User: The target is a bacterial HEPN domain-containing protein.

Target sequence: MNEVVREWIEKAEGDYLTAGREIEITDRPNYDAVCFHAQQCVEKLMKAVLISHGVTPPRTHGLIRLNELVQSARPAWSWPLIDFRVLDRAAVGFRYPGEAADVGEARESLDVATRLREKLLELLSDQQ

Starting antibody Fv: VH: EVKLVESEGGLVQPGSSMKFSCTASGFLFFLYDMAWVRQVPGKGLEWVANIDRDGSSTDYLDSLKSRFIISRDNAKNILYLQMSSLKSEDTATYYCAREPFMPSLYYWGQGTTLTVSS VL: DIVMTQSQKFMSTSVGDRVSVTCKASQNIRYKLAWYQQKPGQSPKALIYSANTRISGVPDRFTGSGSGTDFTLTINNVQSEDLAYFCQQFSSSGSTFGGGTKLEIK

Advisor: All structures here are modeled, and every effect on binding is a prediction, not a measurement.

User: Numbering the heavy (HC) and light (LC) chains sequentially, what does LC p.Thr53Phe do? This CDR-L2 threonine has no lasting target contact.

Advisor: The variant ranks far higher and becomes the running best. LC Phe53 rests against target Arg107 and Asp111, probably covering surface that threonine cannot reach. LC Ser50 gains a backbone hydrogen bond with target Arg107, while LC Tyr31 loses its bond to target Glu24.

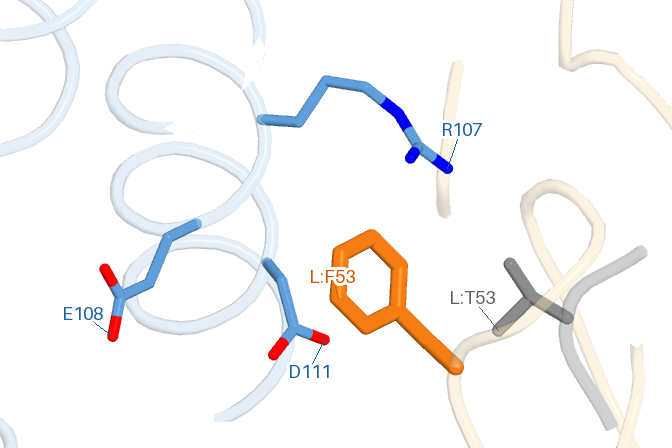
LC p.Thr53Phe beside target Arg107, Glu108 and Asp111, with the old side chain gray, the new one orange and target residues blue. In every panel, a dashed line is a polar contact in that particular model; the text goes by what most predictions agree on, which may be fewer bonds.

User: What about HC p.Phe27Leu, HC p.Met102Arg and LC p.Tyr49Phe together? The old residues respectively graze target Ser125, contact Gly20 and hydrogen-bond to Asp111.

Advisor: By the model, this variant is much less likely to bind, and its position is uncertain. Removing the tyrosine hydroxyl or putting charge into a nonpolar contact could hurt, but neither is isolated.

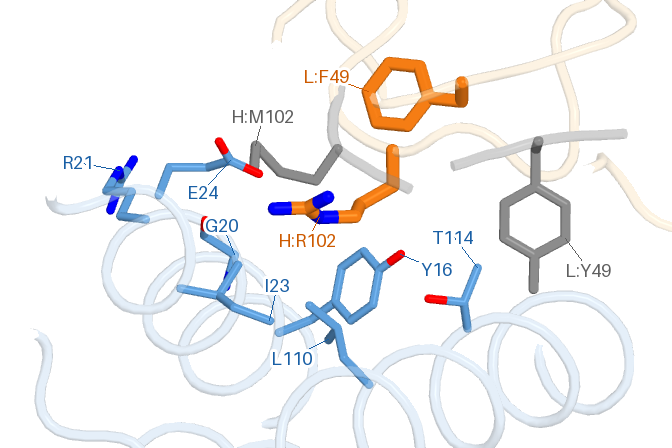
HC p.Met102Arg and LC p.Tyr49Phe near target Tyr16, Gly20, Glu24 and Leu110.

User: And LC p.Phe53Arg, replacing the ring against target Arg107 and Asp111?

Advisor: It ranks far lower. The new arginine sits near target Arg107, suggesting repulsion between positive charges, and LC Ser50 loses a hydrogen bond to that residue.

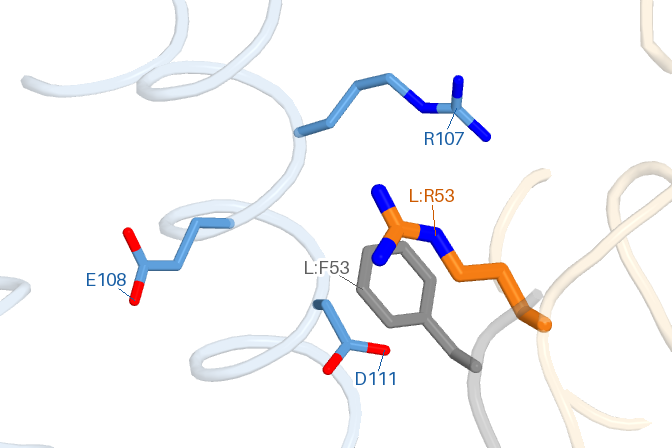
LC p.Phe53Arg with target Arg107, Glu108 and Asp111.

User: In CDR-H3, HC Phe101 touches target Leu17. How does HC p.Phe101Leu fare?

Advisor: It is predicted to stabilize the complex and joins the running best. Leucine contacts both target Tyr16 and Leu17, so a smaller, branched hydrophobic side chain may fit better here. HC Arg53 also gains a salt bridge with target Glu10.

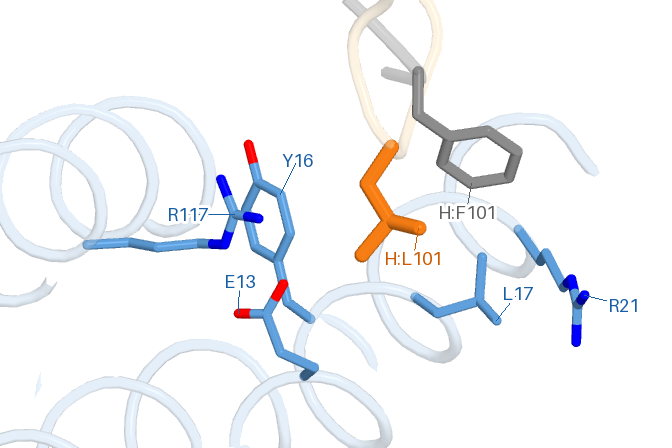
HC p.Phe101Leu near target Glu13, Tyr16 and Leu17.

User: What happens with LC p.Tyr31Leu, where the CDR-L1 tyrosine lies against target Arg107?

Advisor: A much weaker binder is expected, with no reliable placement on the target. Arginine's flat, charged end often pairs well with an aromatic ring, which may be what leucine lacks.

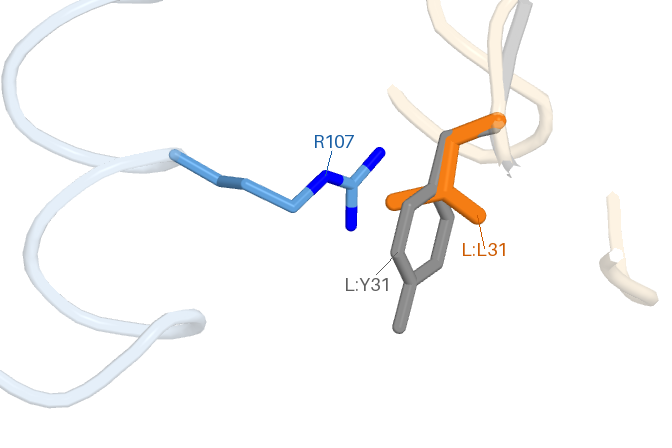
LC p.Tyr31Leu, overlaid on the earlier design's pose, with target Arg107.

User: LC Ser50 hydrogen-bonds to target Arg107, including through the backbone. What does LC p.Ser50Asp do?

Advisor: This variant ranks lower. Only the backbone bond remains, and no salt bridge appears despite the opposite charges. Serine's small hydroxyl probably suits the local geometry better.

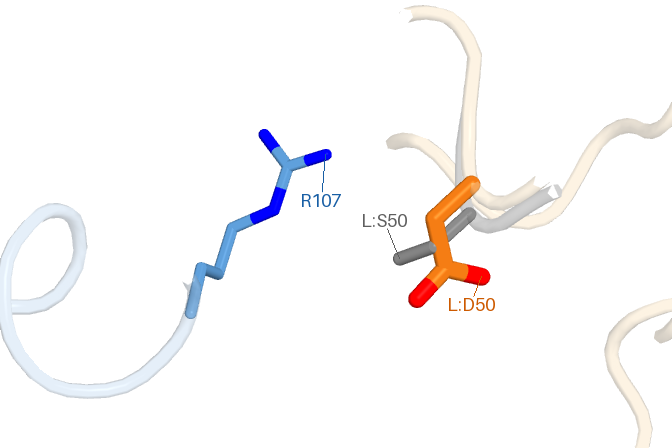
LC p.Ser50Asp beside target Arg107.

User: And LC p.Ser50Ile, at that same partner of target Arg107?

Advisor: The mutation is predicted to destabilize the complex severely, leaving the binding arrangement unclear. Isoleucine is bulkier and its side chain cannot hydrogen-bond, again suggesting a site for something small and polar.

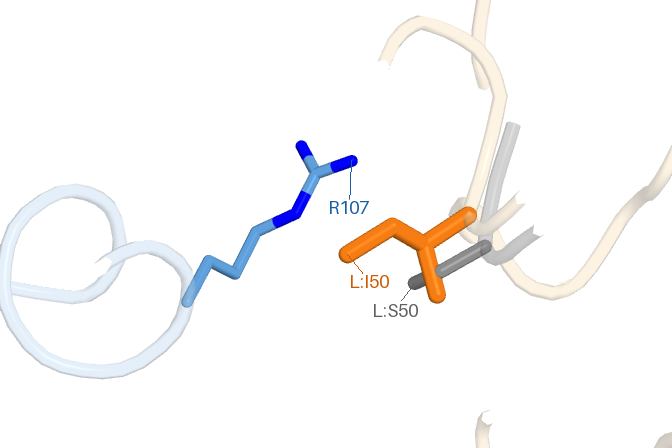
LC p.Ser50Ile beside target Arg107.

User: Consider HC p.Phe27Tyr, HC p.Arg98Ile and LC p.Phe53Leu. The old residues respectively brush target Ser125, form a salt bridge with Glu118, and cover Arg107 and Asp111.

Advisor: Together they rank far lower, and the model settles on no trustworthy arrangement. Losing the salt bridge or the ring could explain it, but their effects cannot be separated.

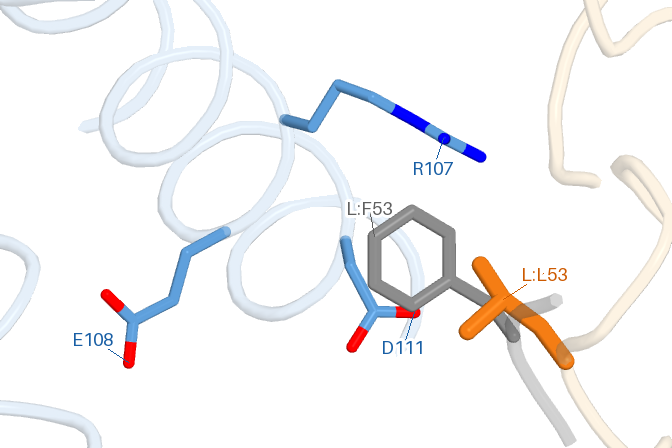
LC p.Phe53Leu with target Arg107, Glu108 and Asp111.

User: How about HC p.Leu101Phe, HC p.Tyr107His and LC p.Tyr31Asp? The leucine contacts target Tyr16 and Leu17, the HC tyrosine skims target Glu118, and the LC tyrosine meets target Arg107.

Advisor: Binding is far less likely by the model, which cannot place this variant dependably. The combination undoes an earlier gain and again removes the LC Tyr31 ring, though no single mutation can be blamed.

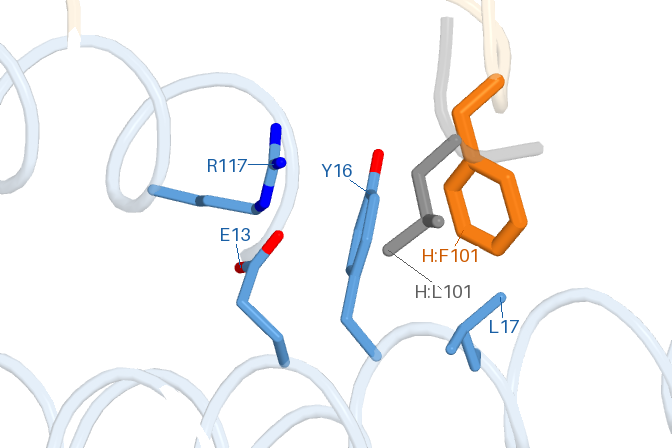
HC p.Leu101Phe near target Glu13, Tyr16 and Leu17.

User: What if LC p.Phe53Lys replaces the ring on target Arg107 and Asp111?

Advisor: The variant is expected to be a much weaker binder. Lysine touches target Asp111 but not Arg107, with which LC Ser50 and LC Asn52 each lose a hydrogen bond. LC Tyr49 also loses contact with target Thr114. Positive charge seems poorly suited here.

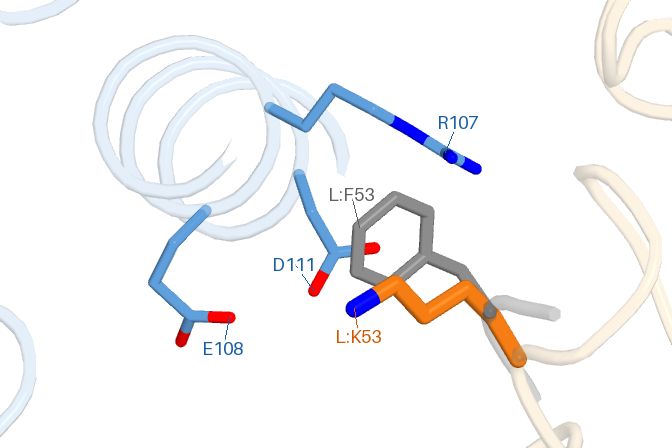
LC p.Phe53Lys with target Arg107, Glu108 and Asp111.

User: In CDR-H1, HC Phe30 leans on target Arg6. What does HC p.Phe30Leu change?

Advisor: The variant ranks far lower. Leucine makes no persistent target contact, and HC Leu28, HC Leu31 and HC Arg53 lose contacts with target Leu124, Ile9 and Glu10, respectively. The ring may help seat this whole edge.

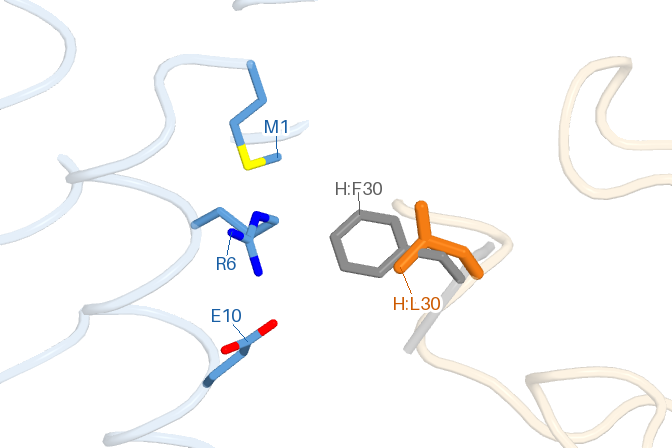
HC p.Phe30Leu near target Met1, Arg6 and Glu10.

User: And LC p.Phe53His, putting a different ring where phenylalanine meets target Arg107 and Asp111?

Advisor: A large destabilization of the complex is predicted. Histidine retains only the target Asp111 contact, and the same neighboring interactions disappear as with lysine. A smaller, polar ring apparently cannot stand in for phenylalanine.

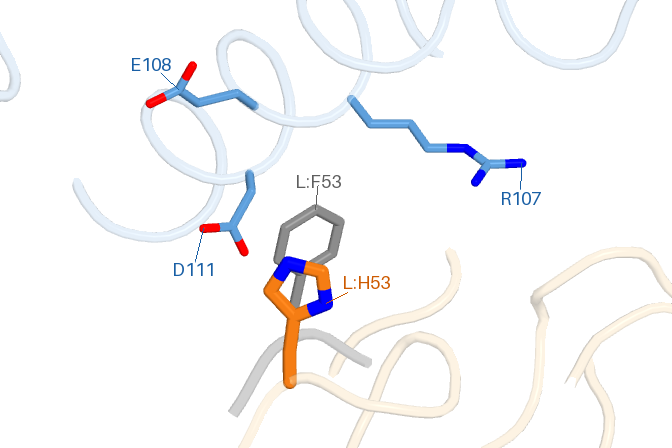
LC p.Phe53His with target Arg107, Glu108 and Asp111.

User: What about HC p.Pro100Leu, HC p.Met102Leu and LC p.Leu33Val? Only the methionine has consistent contacts, with target Tyr16, Gly20 and Leu110.

Advisor: This variant ranks higher and becomes the running best. HC Leu100 reaches target Thr114, HC Leu102 keeps only target Leu110, and LC Val33 makes no regular contact. HC Arg53 trades its salt bridge with target Glu10 for one with Glu13, while also touching target Leu17 and nearing the like-charged Arg117. Better hydrophobic fit in CDR-H3 is plausible, but the credit belongs to the combination.

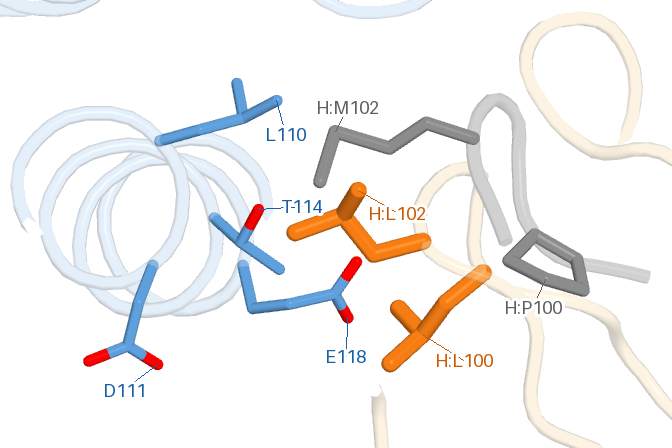
HC p.Met102Leu and HC p.Pro100Leu near target Leu110 and Thr114, with the old binder overlaid on the new pose.

User: Take HC p.Leu31Val, LC p.Lys32Phe and LC p.Ser92Glu. The leucine touches target Ile9, Glu13 and Leu121, the lysine forms a salt bridge with target Glu24, and the serine has no stable contact.

Advisor: By the model, the result is much less likely to bind. The shorter valine misses target Ile9, phenylalanine touches target Glu24 without pairing with its charge, and the glutamate finds no partner. LC Ser50 also loses a hydrogen bond to target Arg107. Any of these could contribute.

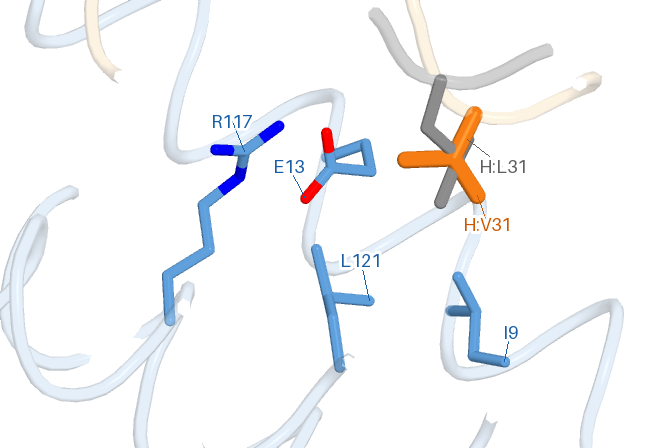
HC p.Leu31Val among target Ile9, Glu13, Arg117 and Leu121.

User: And HC p.Ser56Thr with LC p.Lys32Phe and LC p.Ser92Glu? Neither serine steadily touches the target, while the lysine pairs with target Glu24.

Advisor: It ranks far lower. Neither replacement for serine engages the target, and the lysine's salt bridge and an LC Ser50 hydrogen bond again disappear. The shared LC mutations are the likely cause, particularly the lost lysine, although neither appears alone.

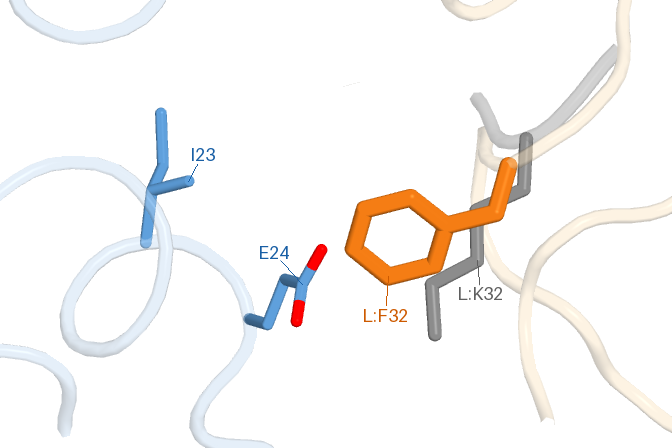
LC p.Lys32Phe beside target Ile23 and Glu24.

User: Which design is best overall, and what does this target want?

Advisor: The best carries LC p.Thr53Phe, LC p.Leu33Val, HC p.Pro100Leu, HC p.Phe101Leu and HC p.Met102Leu. It ranks far higher than the start, with a confidently modeled interface.

Its sequence: VH: EVKLVESEGGLVQPGSSMKFSCTASGFLFFLYDMAWVRQVPGKGLEWVANIDRDGSSTDYLDSLKSRFIISRDNAKNILYLQMSSLKSEDTATYYCARELLLPSLYYWGQGTTLTVSS VL: DIVMTQSQKFMSTSVGDRVSVTCKASQNIRYKVAWYQQKPGQSPKALIYSANFRISGVPDRFTGSGSGTDFTLTINNVQSEDLAYFCQQFSSSGSTFGGGTKLEIK

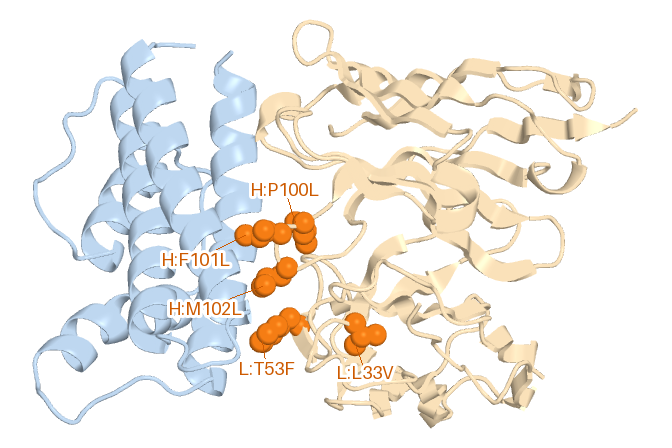
The final complex, with the target pale blue, the binder pale orange and side chains that differ from the start as orange spheres.

The predictions favor surrounding target Arg107 with the rings of LC Phe53 and LC Tyr31 and with hydrogen bonds from LC Asn52 and the small LC Ser50. They prefer leucine at HC 101, against target Tyr16 and Leu17, and phenylalanine at HC 30, although the latter's Arg6 contact is not evident in the final model.

Support comes only from combined mutations for leucines at HC 31, 100 and 102, the LC Tyr49 hydroxyl at target Asp111, and positive partners for target acids: LC Lys32 for Glu24 and HC Arg98 for Glu118.

The predictions argue against positive or polar residues at LC 53, aspartate or isoleucine at LC 50, and trading the rings at LC 31 or HC 30 for leucine.